# Tuning a minibinder against an SRPBCC family protein

The target was an SRPBCC family protein from an Alphaproteobacteria bacterium.

Target sequence: MTERLIVDYEGRIARPPREVGAQFGDMRHHASHTVHKGIVFTVHADDGTTCKFRQAVRLLGMMQIDEVVLTRNADGSLTSDVVSGTNAGTRFTQRFADDGKGGTIVHFRADLPVQGIKKLLKPLFRRAVYGTIDKAFREDVVDLEQMGYPRRA

Starting binder sequence: NESEEEQDEQVEGIAAALVEAITEDEDDEEDKKKIAKEILEAVKEIFEAAEEHDDDEVDQKKFEKILKKLSPKTQEKFEKFMKKESQ

This is the structural model for those sequences.
Amino acid sequence: MTERLIVDYEGRIARPPREVGAQFGDMRHHASHTVHKGIVFTVHADDGTTCKFRQAVRLLGMMQIDEVVLTRNADGSLTSDVVSGTNAGTRFTQRFADDGKGGTIVHFRADLPVQGIKKLLKPLFRRAVYGTIDKAFREDVVDLEQMGYPRRA
Amino acid sequence: NESEEEQDEQVEGIAAALVEAITEDEDDEEDKKKIAKEILEAVKEIFEAAEEHDDDEVDQKKFEKILKKLSPKTQEKFEKFMKKESQ
Repeated sequence: MTERLIVDYEGRIARPPREVGAQFGDMRHHASHTVHKGIVFTVHADDGTTCKFRQAVRLLGMMQIDEVVLTRNADGSLTSDVVSGTNAGTRFTQRFADDGKGGTIVHFRADLPVQGIKKLLKPLFRRAVYGTIDKAFREDVVDLEQMGYPRRA
Repeated sequence: NESEEEQDEQVEGIAAALVEAITEDEDDEEDKKKIAKEILEAVKEIFEAAEEHDDDEVDQKKFEKILKKLSPKTQEKFEKFMKKESQ
């Protein structure tokens, strides 16, 4: 019976939900443009519904190398399952809600198994995961609002 | 060798993050250094304890022993952080 660490995060982006969801799920864009300083993506396959990729990120001094399956759901949300690697068994969900002003409220949930030192120091890891999400989210805001995703136009 | 270097990096990273978290309101640089040394040693011991555990109750007892080795000031700051963030 493995203990879980749940981290919820919410933030706003001044772009329509469909555009925000497209950018968040565009793993080839994230892999080829340095959107996130300190997260490296390698896309293995993408059939339009499911994207398989490798993610490398440092958390609390430890390089986290994970194999992830991202699913683009019919309702516009994204589900990412870590199928192998440091964080195997983790699920990320991202929902993109209309903020009523032409922008988007993004709702993140990270659901991670914790054992050993992560369990003993769960509050520290909660803070670290939240901070990682916040930093990455702010970088996506820059990509969408300032850099003009998809950048080719 | 690579595994040993990875654990050392993890210990240092966790210790640094924990020190930052519990000394946010501490202005005395000498106290921060003392706290940092205590926390680094505690994290090393926690990693060693984690290698031997497969029983949650045993892990918690070892963890509490390690925490009791901390100076009263360091222990108070650590406990305050853990309580604040456990919600």

All structures and all changes in binding described here came from computation, and none was checked by experiment.

## 1. E9Q/L18F/F81W

With E9Q/L18F/F81W, predicted affinity decreased sharply from that of the starting binder, the first reference. Originally, binder E9 formed a salt bridge with target R58, L18 rested on target L124, and F81 lay across target P123, L124 and R127. The candidate could not be placed reliably on the target. Losing a charge or crowding two packing sites may have been responsible.

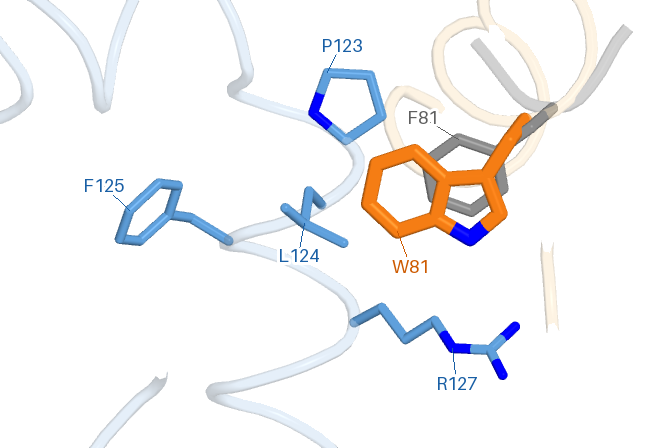
F81W overlaid on the reference pose near target P123, L124, F125 and R127, with the old side chain gray, the new one orange and target residues blue. The close-ups each come from a single predicted structure, whose polar contacts are dashed; the text counts only contacts that most of the models share.

## 2. E9H/F78I/F81E

The modelled interaction got much weaker with E9H/F78I/F81E, and no convincing complex emerged. Histidine lacks the negative charge that paired with target R58. In the binder's fourth helix, isoleucine replaced a ring that had touched target L121, while glutamate put a charge where F81 had covered nonpolar surface, probably a costly exchange.

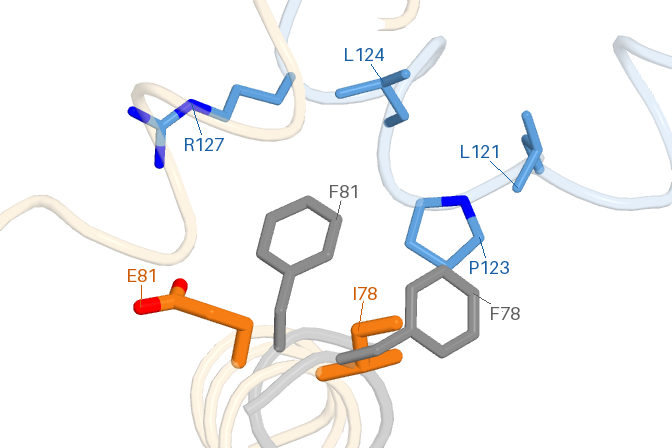
F81E and F78I overlaid on the reference pose, with target L121, P123, L124 and R127.

## 3. E24W/Q60I/M82D

E24W/Q60I/M82D was predicted to impair binding severely. In the reference, binder loop residue E24 paired with target R127, Q60 grazed target L120, and M82 leaned on target P123. The new binding mode was uncertain, but tryptophan cannot make a salt bridge, and charged aspartate seemed a poor partner for proline's nonpolar ring.

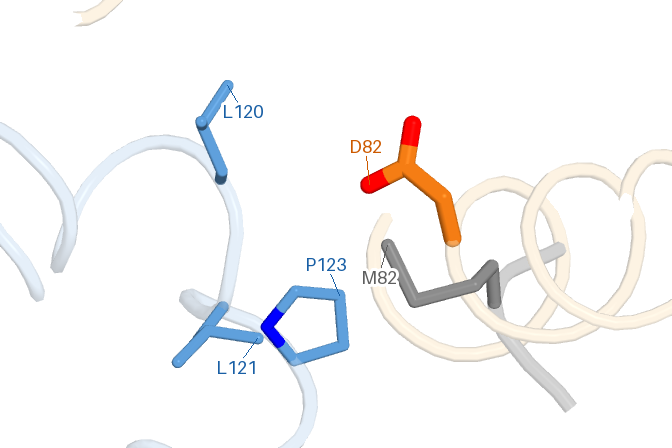
M82D beside target L120, L121 and P123.

## 4. I46L/Q75L

Computed binding went up with I46L/Q75L, which became the reference. In the binder's second helix, L46 kept isoleucine's contact with target I117 and also reached target L121, while binder A50 newly met I117. Leucine branches farther from the backbone, which may have suited this hydrophobic patch. Position 75, in the fourth helix, had no stable target contact before or after, although a contribution from it could not be excluded.

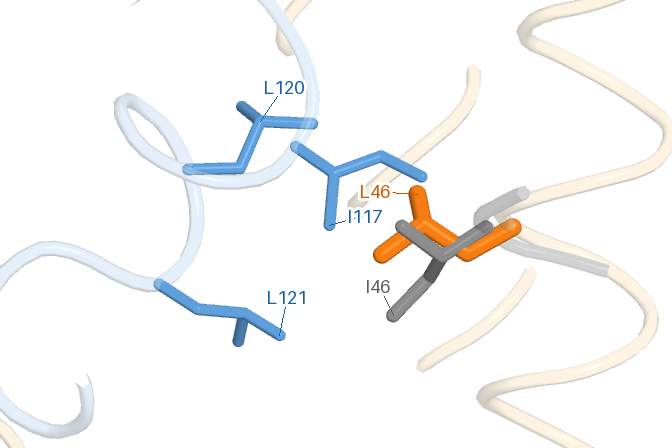
I46L with target I117, L120 and L121.

## 5. E9N/Q60R

The predicted effect of E9N/Q60R was strongly negative. Shorter, neutral asparagine gave up the binder's salt bridge to target R58, a plausible cause. Arginine replaced a third-helix glutamine that had only brushed target L120, but without a dependable model of the complex, its role was unclear.

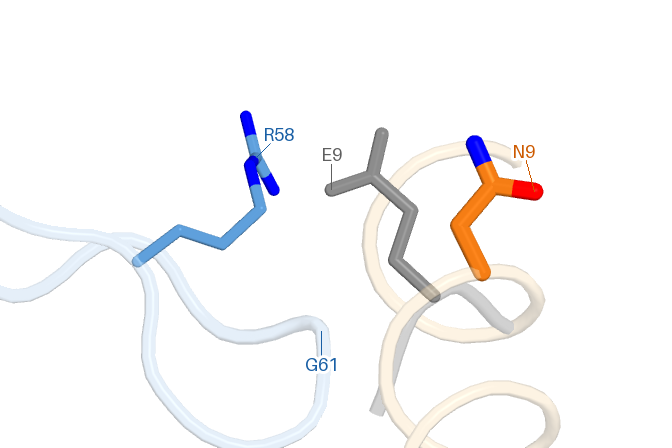
E9N superimposed on the reference pose near target R58 and G61.

## 6. D8E/A50V

D8E/A50V left predicted affinity about the same, and neither replacement was kept. Valine at binder position 50 retained alanine's contact with target I117 and extended to target G116, suggesting room for a slightly larger side chain but little reward. Neither acid at binder position 8 engaged the target consistently.

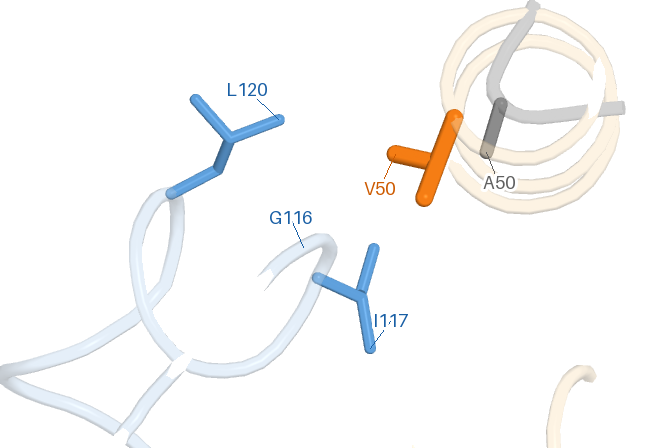
A50V next to target G116, I117 and L120.

## 7. N1H/Q10M/Q60R

With N1H/Q10M/Q60R, the modelled interaction got weaker. Binder M10 lay against target M62, as glutamine had, while neither the terminal H1 nor R60 held a lasting contact. Elsewhere, binder A21, L46 and A50 lost touch with target R127, L121 and I117, respectively. The binder may have shifted, though no single replacement could be blamed.

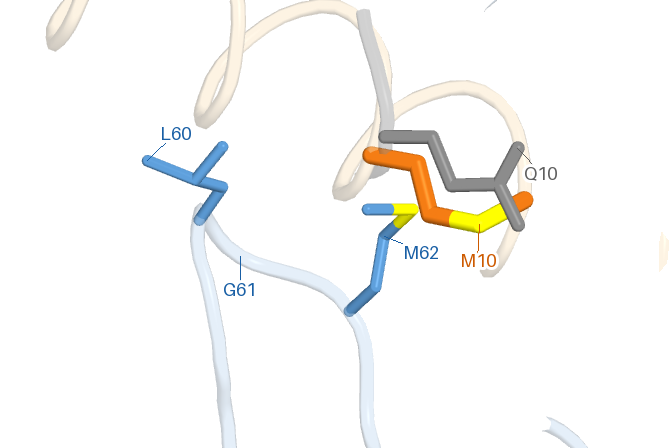
Q10M alongside target L60, G61 and M62.

## 8. E9I/L18F/E24D

Computed binding went down steeply for E9I/L18F/E24D. Binder I9 touched target G61 instead of pairing with R58, and D24, still acidic but shorter, no longer held target R127. Binder F18 reached target L121 as well as L124, yet binder F78 lost L121 and A21 lost R127. The added nonpolar contacts apparently could not make up for the missing salt bridges and packing.

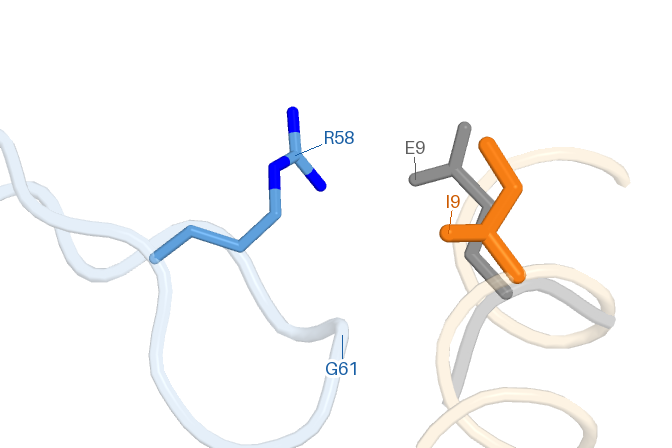
E9I with target R58 and G61.

## 9. Q10M/I14T/V58K

Q10M/I14T/V58K brought a large decrease in predicted affinity. In the reference, binder Q10 met target M62, I14 sat against M62 and F125, and third-helix V58 contacted target L120. The candidate found no well-defined position. Polar threonine and charged lysine probably made poor substitutes at these greasy sites, since both are costly to remove from water.

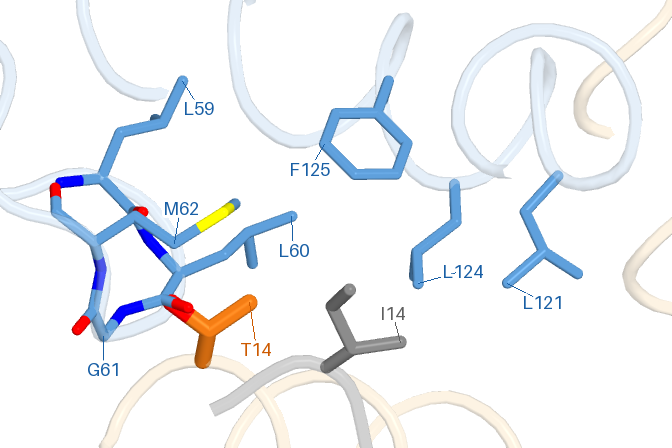
I14T overlaid on the reference pose among target residues including L60, M62, L121 and F125.

## 10. D59L/Q60R/F78Y

D59L/Q60R/F78Y was predicted to improve binding, and all three replacements joined the reference. In the binder's third helix, D59 had lacked a steady partner, whereas L59 settled against target G116 and L120. R60 also lay on L120, presumably using its hydrocarbon stem, and binder D56 gained a hydrogen bond to the G116 backbone. Binder Y78 only skimmed target L120 and L121, where phenylalanine had packed against L121.

Better coverage around L120 was a likely explanation, though no replacement was tested alone. Q60R had also appeared in candidates 5 and 7, so it was no guarantee of a gain.

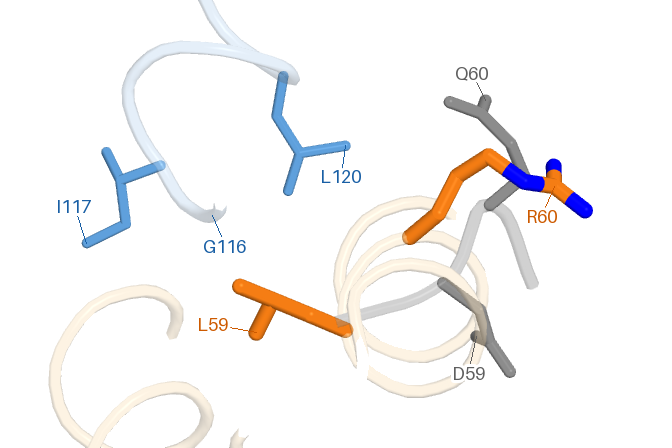
D59L and Q60R near target G116, I117 and L120.

## 11. L40K/E52I/D54G

The predicted effect of L40K/E52I/D54G was roughly neutral, so the reference stayed. These positions, in the binder's second helix and the following loop, made no persistent target contact with either their old or new residues, which probably explained their tolerance.

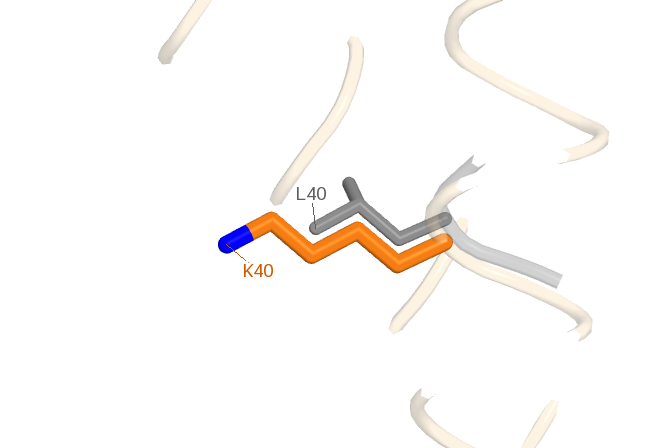
L40K, with no target residue near enough to show.

## 12. L18F/F47Y/E85I

For L18F/F47Y/E85I, the modelled interaction became far weaker. Binder L18, F47 and E85 had rested on target L124, I117 and P123, respectively. Extra bulk at 18, an added hydroxyl at 47 or branching at 85 could each have disturbed the fit, but the complex was too uncertain to tell.

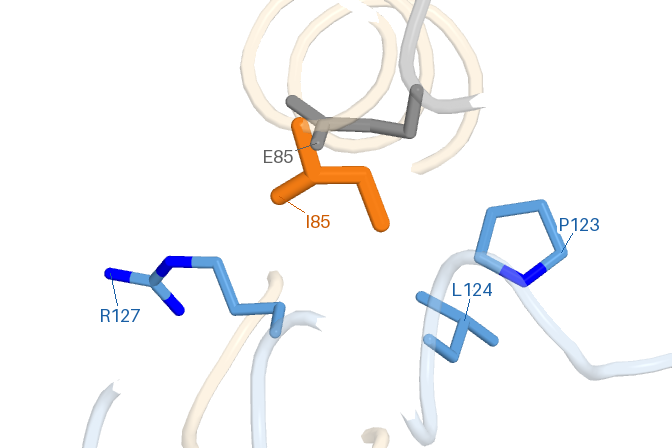
E85I beside target P123, L124 and R127.

## 13. I14F/L18F/F47R

Predicted affinity decreased greatly with I14F/L18F/F47R, and no trustworthy bound arrangement remained. Binder I14 had fitted against target L60 and F125, one helical turn from L18 on target L124. Two new rings may have overfilled that face of the first helix, while R47 brought a charge to the site facing hydrophobic target I117.

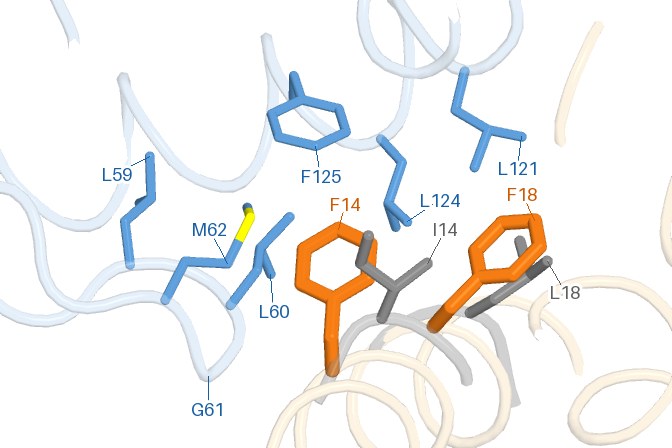
I14F and L18F superimposed on the reference pose, with target residues including L60, M62, L124 and F125.

## 14. L46K/F81Y

L46K/F81Y sent computed binding down a long way, leaving the binder's placement unresolved. Lysine introduced a charge where binder L46 had met target I117. Tyrosine added a hydroxyl to the ring that had covered target P123, L124 and R127. Either polar group might have been hard to bury.

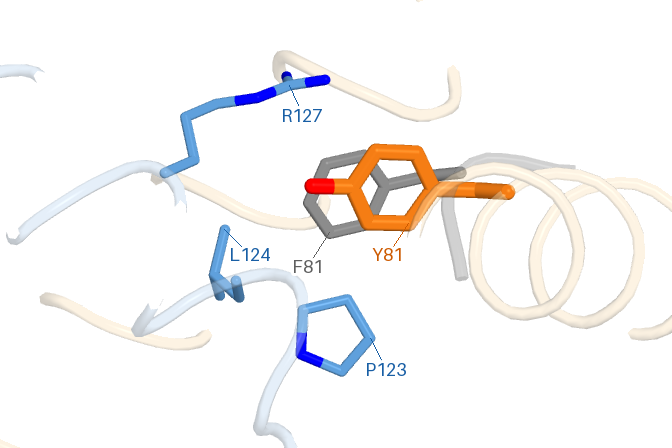
F81Y with target P123, L124 and R127.

## 15. Q7M/D8E/R60K

The modelled interaction was essentially unchanged by Q7M/D8E/R60K, which was not carried forward. Binder K60 lay against target L120 as arginine had, consistent with either long side chain supplying a suitable hydrocarbon stretch. First-helix positions 7 and 8 remained without a regular target partner.

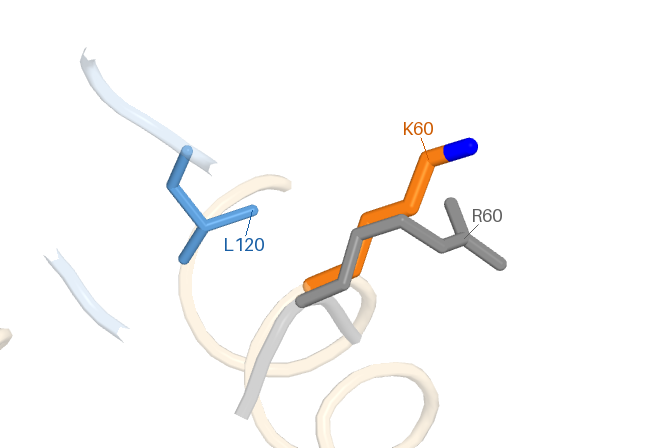
R60K next to target L120.

## 16. E9D/L18I/F81N

E9D/L18I/F81N was predicted to impair binding heavily. With no credible complex to inspect, the reasons could only be inferred. Binder D9 may have been too short to reach target R58, I18 may have fitted target L124 poorly, and small, polar N81 offered little of the surface that phenylalanine had spread over target P123, L124 and R127.

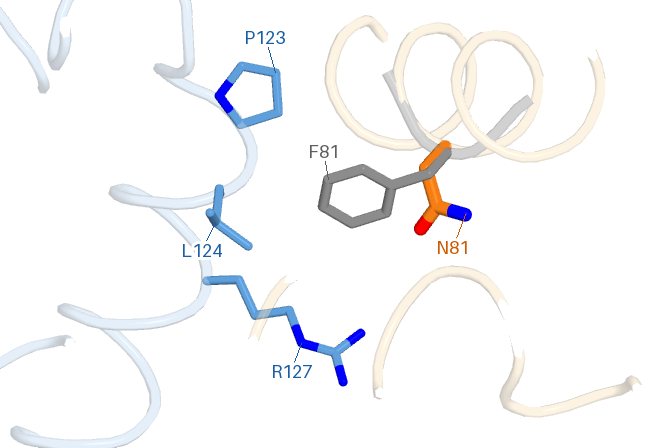
F81N overlaid on the reference pose near target P123, L124 and R127.

## The final design and what the target wants

Candidate 10 was the best overall. It carried I46L/D59L/Q60R/Q75L/F78Y, with a confidently modelled interface and predicted binding far stronger than at the start.

Final binder sequence: NESEEEQDEQVEGIAAALVEAITEDEDDEEDKKKIAKEILEAVKELFEAAEEHDDDEVLRKKFEKILKKLSPKTLEKYEKFMKKESQ

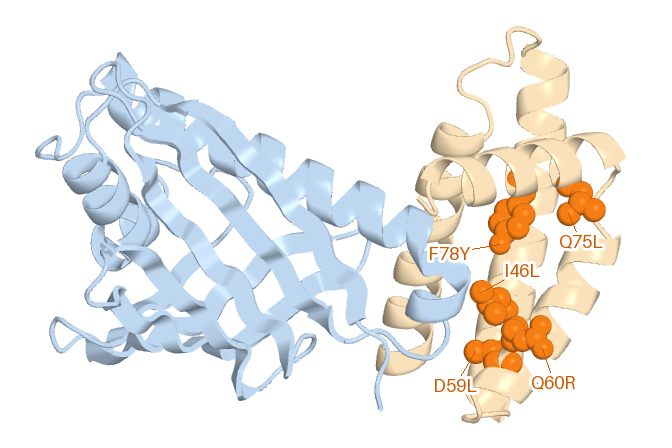
The whole final complex, with the target pale blue, the binder pale orange and side chains that differ from the start as orange spheres.

The predictions favored a closely fitted hydrophobic face against the target's helical stretch from I117 to R127. Binder L46, F47 and A50 covered target I117, while L59, F63 and a long arginine or lysine at 60 gathered around target L120. Aliphatic I14 met target L60 and F125, A17 and L18 met target L124, and Q10 lay on target M62. Binder F81, M82 and E85 covered target P123, with phenylalanine the preferred residue at 81. The models also favored acids at binder E9, E24 and D56, paired with target R58, R127 and K119, respectively.

They argued against shortening or neutralizing E9 and E24, putting rings at 14 and 18, and adding charged or polar groups to the hydrophobic core of the interface. Every candidate that replaced E9, L18 or F81 had much weaker computed binding, though always alongside other changes. The predicted gains came from candidates that preserved those residues and extended nonpolar packing around target I117 and L120.